Side-chain swaps in a minibinder against an arginine repressor

The target is the arginine repressor from Planctomycetota.

Target sequence: MAATKVQRHRAIARLIAGAELHSQHELQRELAAQGIRTTQATLSRDLAELGVLKGAGGYRLQDGTPEPSGDALDALARRLLAGVEQAGNLVVLHTPPGQASALAVQLDRSSMRGVVGTIAGDDCVFVATRTASNAKELVRRLTVAASPARRKATA

Starting minibinder: MSEEEEERERRRRRLRARLRTISYRLRVVRRRDGSGDDRFYDRRRDVFDFILKALEKAVDDEDGPDARRLLRLIRRRFREFLERLRQ

Predicted starting complex, target first:
């Protein structure tokens, strides 16, 4: 099975978080067990791009590096989120056509505090939260994640 | 009252009526096989109820693209929910 760079990076992060891996050979073996083939050169670049460090307990993500599941949600929000609205305990997310389901699935699988569930259309997601504070926190996080345009503004 | 305000009020009434219809059907929905222990369906029903209440409040603000688009989404997902209950 051919894997995209994103799929490969996610698998690496999961493996590093879930086990003590001490060499690239071990990591390659575990990736191969998941059906992901890579070379040592590609893997070395992947680890550098991910900011992975090697310590006494094996590979680790860099200090202060977001957890892999958090990165996935933030990455999708950065690419897909066109708007965010709050109405009490309801958060409405807007996306380009065809993209809402991916964001909704990631929200349902995340451990975001207070998210009760989601309903997705083609270009929007309704997110139900337990409290208005949960909704406000979700809006803040997704708004921050979607704001890399400030870094791109070459002003 | 201006013609523009009258048209806006008519649109709000239509949206509100559609939301009331969905809310009514949600309240009377029952599983066909009578199973009483399906937390997935109970949770999904609660999410629909939560969202429908929020949309009712939003309809007074404007019947713009957000309200109509959100209504269409809810209707589609509700229909899918009902179909799964029939199986």
């Amino acid at each position: 099975m051919a894997a995209t760079k994103v799929q490969r990076h996610r698998a690496i992060a999961r493996l590093i978080a879930g086990a003590e891996l001490h060499s690239q050979h071990e990591l390659q073996r575990e990736l191969a067990a998941q059906g992901i083939r890579t070379t040592q050169a590609t893997l070395s670049r992947d680890l550098a791009e991910l900011g992975v460090l090697k310590g006494a307990g094996g590979y680790r993500l860099q200090d202060g590096t977001p957890e892999p599941s958090g990165d996935a949600l933030d990455a999708l929000a950065r690419r897909l989120l066109a708007g965010v609205e709050q109405a009490g305990n309801l958060v409405v997310l807007h996306t380009p056509p065809g993209q809402a389901s991916a964001l909704a699935v990631q929200l349902d699988r995340s451990s975001m505090r207070g998210v009760v569930g989601t309903i997705a259309g083609d270009d929007c997601v309704f997110v139900a939260t337990r409290t208005a504070s949960n909704a406000k926190e979700l809006v803040r996080r997704l708004t921050v994640a979607a704001s890399p345009a400030r870094r791109k503004a070459t002003a | 009252m201006s013609e523009e305000e009258e048209e806006r009020e008519r649109r709000r009434r239509r949206l509100r009526a559609r939301l009331r219809t969905i809310s009514y059907r949600l309240r009377v929905v029952r599983r066909r096989d009578g199973s009483g222990d399906d937390r997935f369906y109970d949770r999904r029903r609660d999410v629909f109820d939560f969202i429908l209440k929020a949309l009712e409040k939003a309809v007074d603000d404007e019947d713009g693209p957000d309200a109509r688009r959100l209504l269409r989404l809810i209707r589609r997902r509700f229909r899918e929910f009902l179909e799964r209950l029939r199986q």

All structures and outcomes here are computed predictions, and none has been checked by experiment.

1. The first round pairs R44K with A54S, both in the binder's second helix. Neither old residue has contacts that can be trusted, because the starting design cannot be placed reliably on the target. Predicted affinity rises, and the variant becomes the incumbent. K44 hydrogen-bonds to the backbone of target T118 and rests against I119, while S54 meets target L90. Either swap, or both, may help to seat the helix.

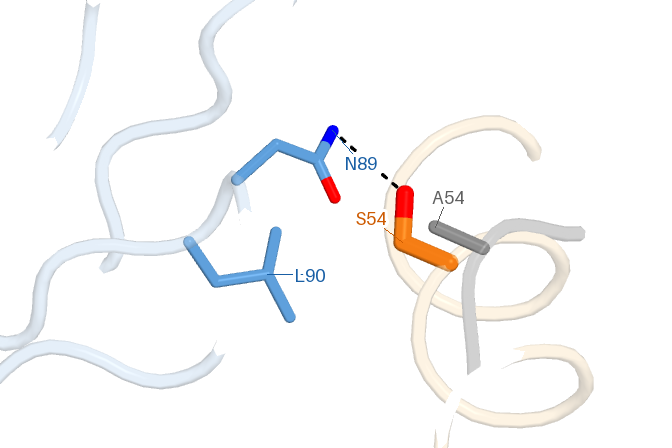
A54S beside target N89 and L90, with the old binder overlaid on the new pose and the old side chain in gray, the new one in orange and target residues in blue. Here and below, any dashes link polar atoms that lie close in one sampled model; the text follows the consensus of the predictions, so the two can differ.

2. V47L in helix 2 comes with L70F in helix 3. V47 lies across target G117, T118 and I119, and L70 touches target V92. The variant is a far poorer predicted binder and is dropped. It has no dependable placement on the target. Both swaps add bulk at existing contacts, so crowding is a plausible cause, though it cannot be assigned to either site.

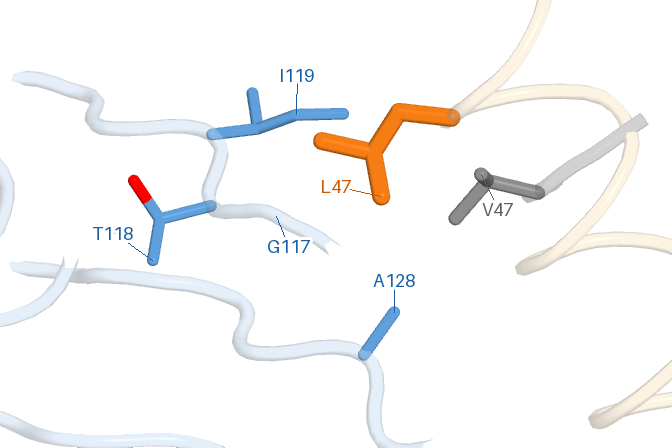
V47L with target G117, T118, I119 and A128.

3. K44L and L55A both alter helix 2, where K44 engages the target's T118 backbone and I119, and L55 leans on target L90. Predicted affinity falls steeply, so the incumbent stays. No reliable complex emerges. A leucine side chain cannot donate lysine's hydrogen bond, and alanine offers L90 less nonpolar surface, so either loss could be responsible.

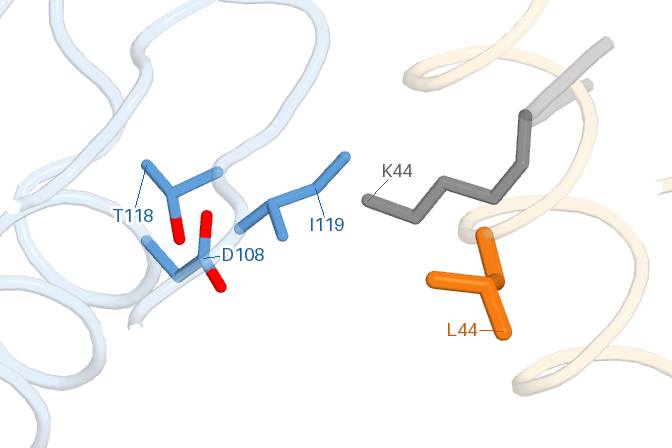
K44L with target D108, T118 and I119.

4. This round combines L70V and E80I in helix 3. L70 contacts target V92, whereas E80 only grazes target G121. The pair is expected to hurt and is not kept. The binder's position becomes uncertain. Valine may fall short of V92, and isoleucine may be ill suited to the polar loop around G121.

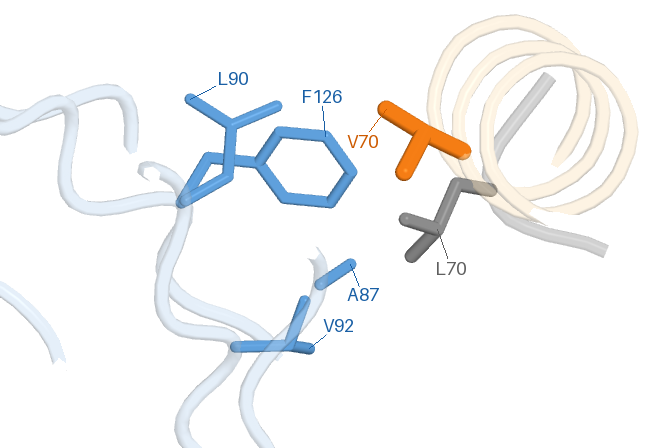
L70V among target A87, L90, V92 and F126.

5. K44D reverses the charge of the residue bonded to the target's T118 backbone, and F50L replaces a helix 2 ring that lies against target V116, A128 and T129. The modelled interface deteriorates badly, and both swaps are discarded. No trustworthy arrangement remains. Aspartate cannot stand in for lysine as a hydrogen-bond donor and may be repelled by nearby target D108, while leucine may leave part of the ring's space empty.

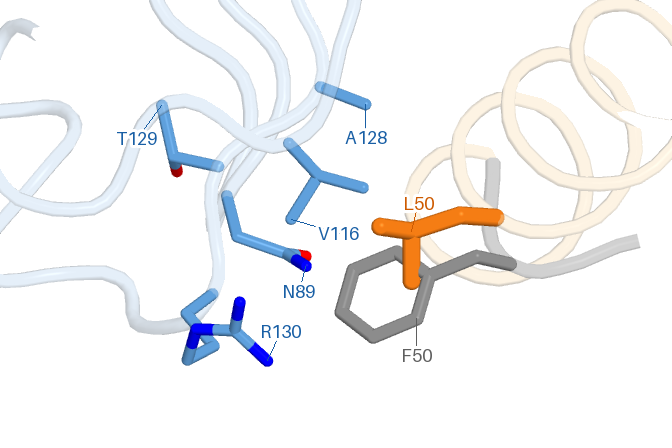
F50L with target N89, V116, A128, T129 and R130.

6. R69Q changes a helix 3 arginine that forms a salt bridge with target E85. The variant is predicted to bind much worse, so R69 stays. This single swap leaves the binder without a settled position. Glutamine is polar but shorter and uncharged, which suggests that the ion pair is an important anchor.

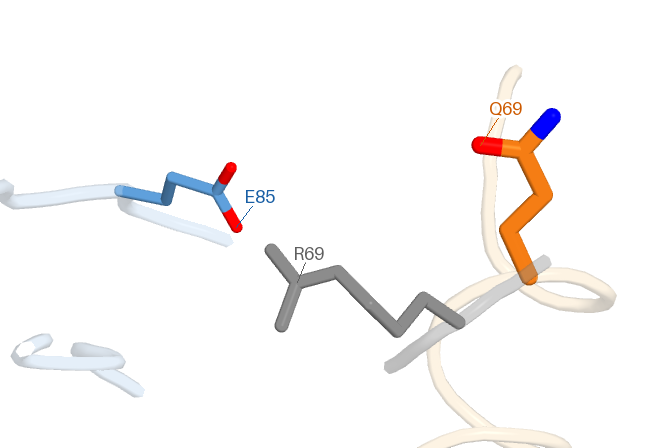
R69Q and target E85.

7. V47T puts a hydroxyl in place of a methyl group on the valine that covers target G117, T118 and I119. Predicted affinity is essentially unchanged, and the incumbent keeps its valine. Threonine touches the same residues. The two side chains share a small, beta-branched shape, so fit seems to matter more here than a wholly nonpolar surface.

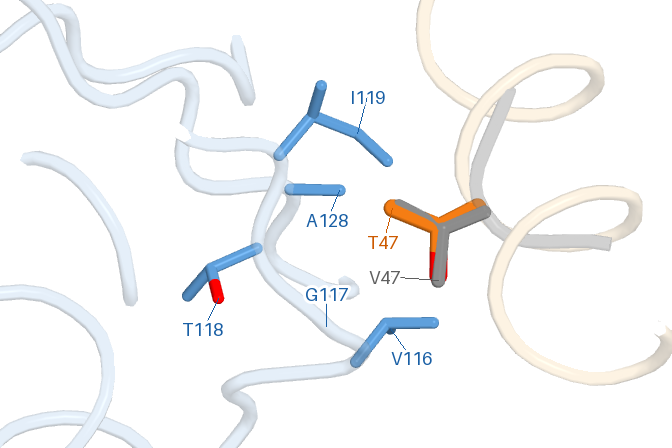
V47T with target V116, G117, T118, I119 and A128.

8. F48E in helix 2 is tried with E80Q. F48 sits against target I119, and E80 makes only glancing contact with target G121. The result is a poorer predicted binder, which is set aside. Its contacts cannot be read with confidence. A carboxylate beside nonpolar I119 would be costly to strip of water, although the swap at position 80 may also contribute.

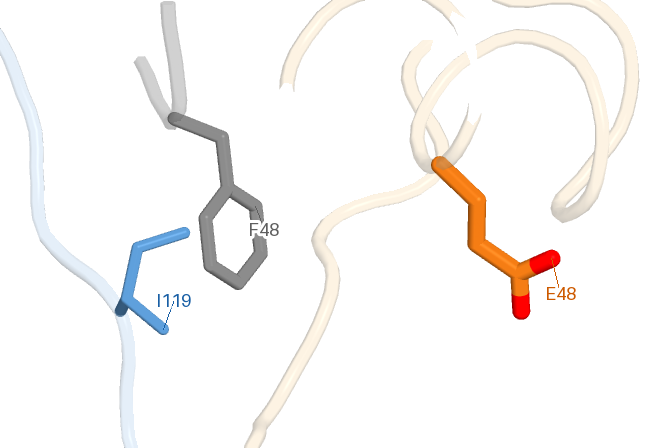
F48E beside target I119, with the variant overlaid on the earlier design's pose.

9. I51L exchanges one isomer for another in helix 2, where I51 touches target L90, I119 and F126. Predicted affinity falls, and isoleucine is retained. The variant finds no well-defined seat on the target. Since size and hydrophobicity hardly change, the position of the side chain's branch probably matters to the fit.

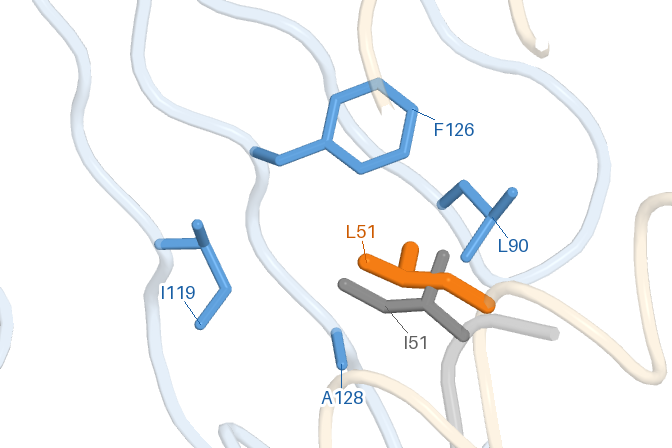
I51L among target L90, I119, F126 and A128.

10. S54A restores the original alanine next to target L90, while L73G removes a helix 3 side chain that meets target F126. Together they are expected to hurt greatly, and neither is carried forward. The complex is no longer reliably defined. Glycine both gives up a nonpolar contact and tends to weaken helices, making it a likely cause, but the loss of serine cannot be excluded.

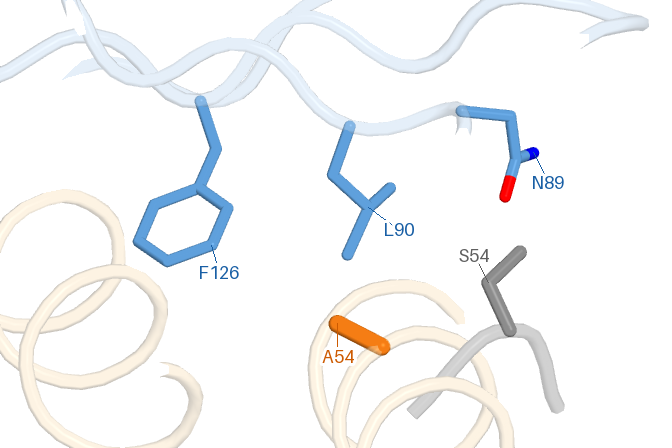
S54A with target N89, L90 and F126, the variant overlaid on the earlier design's pose.

11. I74E places an acid in helix 3, where isoleucine rests against target F126. The design is predicted to bind far worse, and the incumbent stands. No credible binding geometry is found. The likely difficulty is that a strongly hydrated negative charge is a poor partner for a phenyl ring.

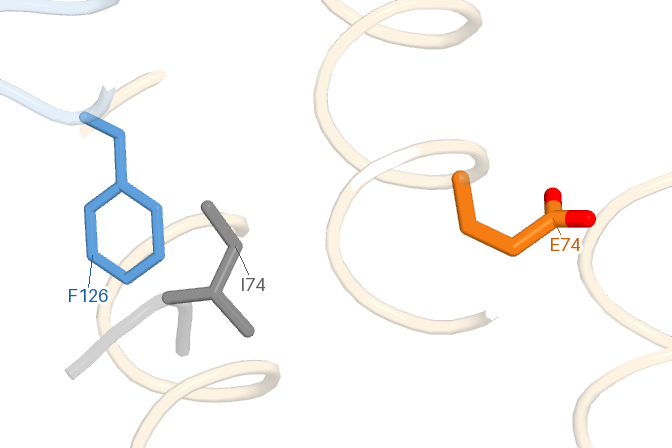
I74E beside target F126, with the variant overlaid on the earlier design's pose.

12. I74L and R77V are made together in helix 3. I74 contacts target F126, and R77 lies along target I119, G121 and F126. The modelled interface improves greatly, giving a new incumbent. L74 keeps the F126 contact, and V77 nestles among target I119, A120, C124 and F126. Elsewhere on the helix, L73 reaches target C124, R76 forms a salt bridge with target D123, and E80 settles against target G121. A compact nonpolar residue in place of arginine may let the helix sit closer, although the contributions of the two swaps are not separated.

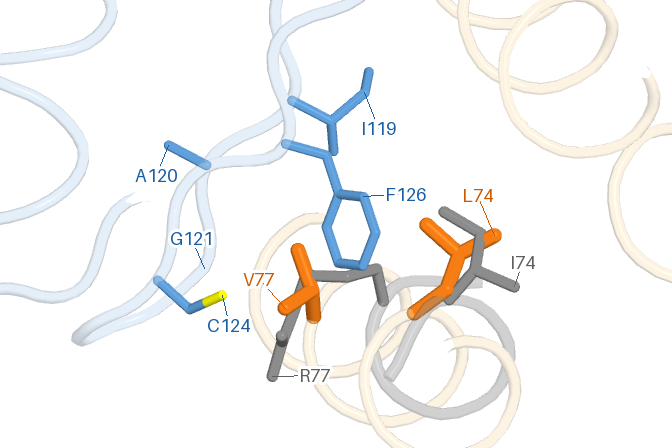
R77V and I74L with target I119, A120, G121, C124 and F126.

13. F81K replaces a helix 3 ring that lies against target I119. Predicted affinity falls sharply, so F81 remains. K81 hydrogen-bonds to the backbone of target A120 but does not cover I119, which binder I51 now touches. The new bond apparently cannot repay the loss of nonpolar packing and the cost of bringing a charge near this patch.

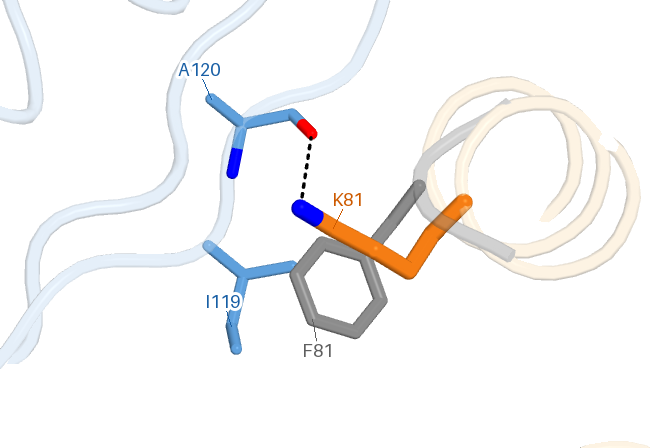
F81K with target I119 and A120.

14. I51Y enlarges a residue that, in the current incumbent, touches target L90 and F126. This is a much poorer predicted binder and is not adopted. Yet Y51 keeps those contacts, adds target I119 and hydrogen-bonds to the backbone of target F126 and V127, while binder F50 gains contact with target N89. The contacts do not explain the result. Strain from fitting a large ring into a site sensitive to shape is one possibility.

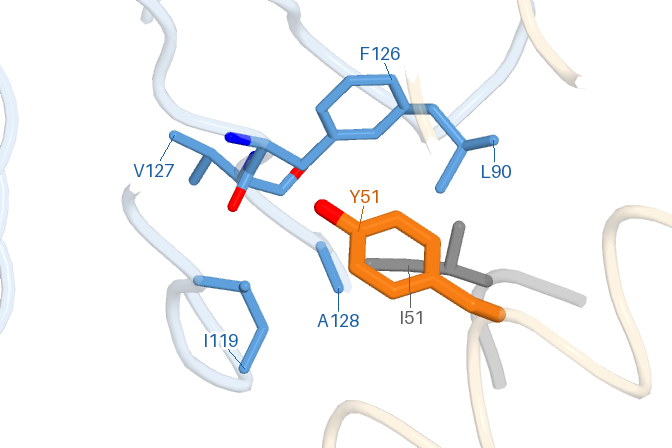
I51Y with target L90, I119, F126, V127 and A128, the old binder overlaid on the new pose.

15. P65H changes a residue early in helix 3 that has no consistent contact with the target. The variant is predicted to bind about as well as the incumbent, which keeps its proline. Histidine likewise finds no lasting partner, so the position probably lies outside the interface.

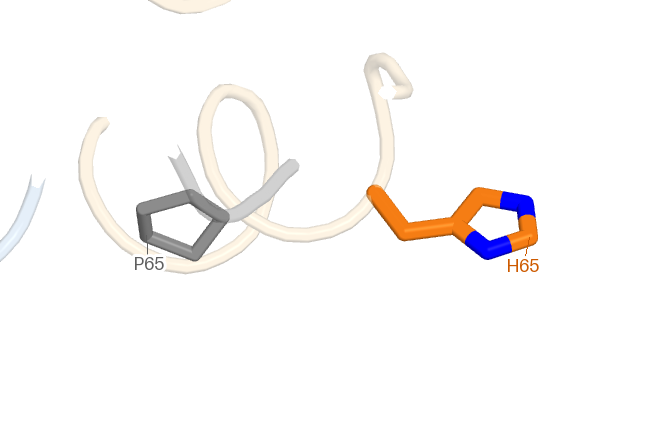
P65H, with the old binder overlaid on the new pose and no target residue near enough to draw.

16. F50Y adds a hydroxyl to the ring that meets target V116, A128 and T129. The variant is a better predicted binder and takes over as incumbent. Y50 stays against A128 and T129, trades V116 for target N89, and hydrogen-bonds to both N89 and the T129 backbone. Binder V77 loses its contact with target A120. The gain probably comes from supplying polar partners at the ring's tip while preserving aromatic packing.

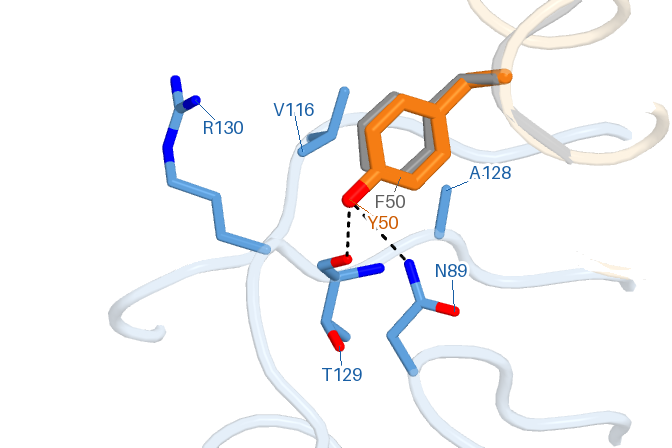
F50Y with target N89, V116, A128, T129 and R130.

17. F48H substitutes a smaller, more polar ring for the phenylalanine against target I119. Predicted affinity rises, and the swap joins the incumbent. H48 still touches I119, binder F78 now reaches it too, and binder V77 regains target A120. Since position 48 keeps the same partner, the benefit may be indirect, with the smaller ring allowing helix 3 to fit more closely.

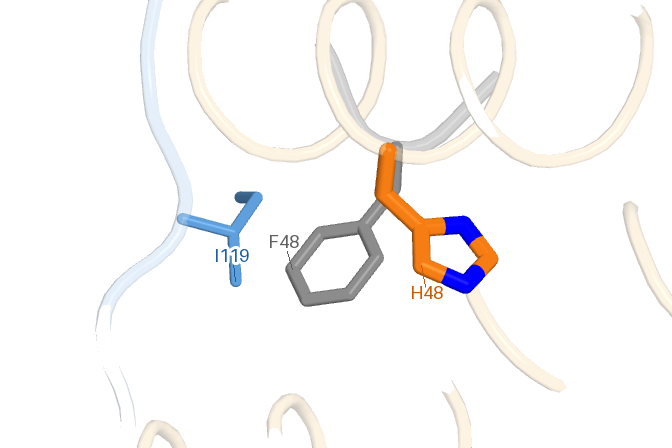
F48H beside target I119, with the old binder overlaid on the new pose.

18. E80H replaces a glutamate that touches target G121, hydrogen-bonds to the backbone of target D122 and sits near the like charge of target D123. The modelled interface deteriorates severely, and the incumbent is kept. H80 lies against G121 and D122 without the hydrogen bond, and the binder shifts. Its K44 and F81 lose target I119, and its R84 loses a bond to the target's A120 backbone. In exchange, K44 gains a hydrogen bond to target T118, I51 meets target I119, and V77 meets target G121. Glutamate's hold on the loop backbone seems to be worth more than relief from charge repulsion.

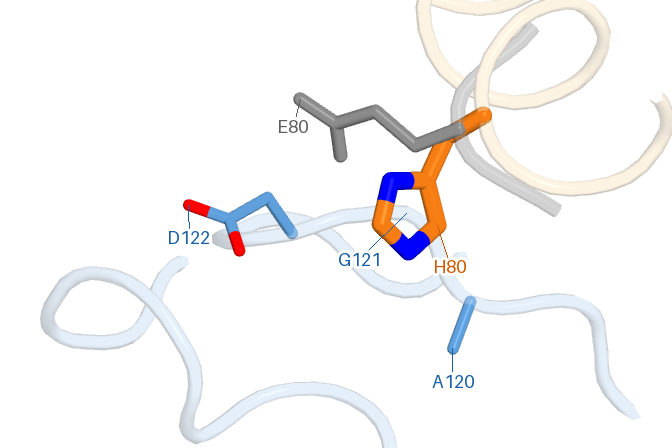
E80H with target A120, G121 and D122, the old binder overlaid on the new pose.

The best design overall is the incumbent from round 17, carrying R44K, F48H, F50Y, A54S, I74L and R77V. It is predicted to bind far better than the starting design, and its interface is modelled with confidence.

Final minibinder: MSEEEEERERRRRRLRARLRTISYRLRVVRRRDGSGDDRFYDRKRDVHDYILKSLEKAVDDEDGPDARRLLRLLRRVFREFLERLRQ

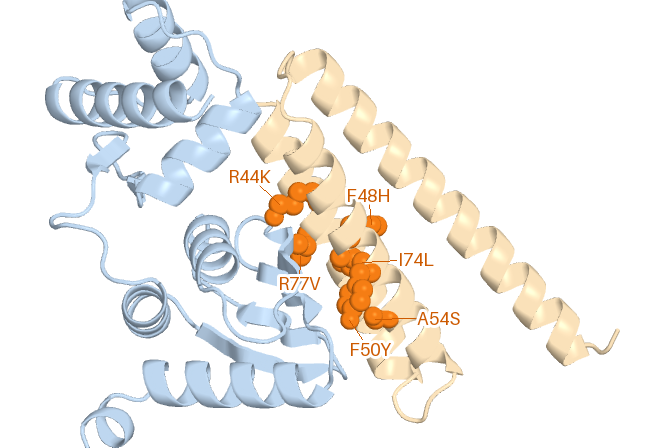
The whole final complex, with the target in pale blue, the binder in pale orange and side chains that differ from the start as orange spheres.

The predictions favor a binder whose second and third helices cover the target's nonpolar patch around L90, I119 and F126 with closely fitted side chains. On the binder, that means a small beta-branched residue at 47, isoleucine at 51, histidine in preference to phenylalanine at 48, and phenylalanine at 81. Leucine at 74 and valine at 77 are favored as a pair. Binder S54, L55, L70 and L73 also appear worth keeping, though the evidence for them comes only from combined swaps.

Around this core, the predictions favor well-placed polar groups. In the final model, binder K44 pairs with target D108 and bonds to the T118 backbone, Y50 bonds to target N89 and the T129 backbone, R69 and R76 pair with target E85 and D123 respectively, and E80 holds the backbone of target D122. The changes to avoid are new charges against the nonpolar patch, as at binder positions 74 and 81, a reshaped or enlarged side chain at 51, and loss of the polar anchors at 69 and 80.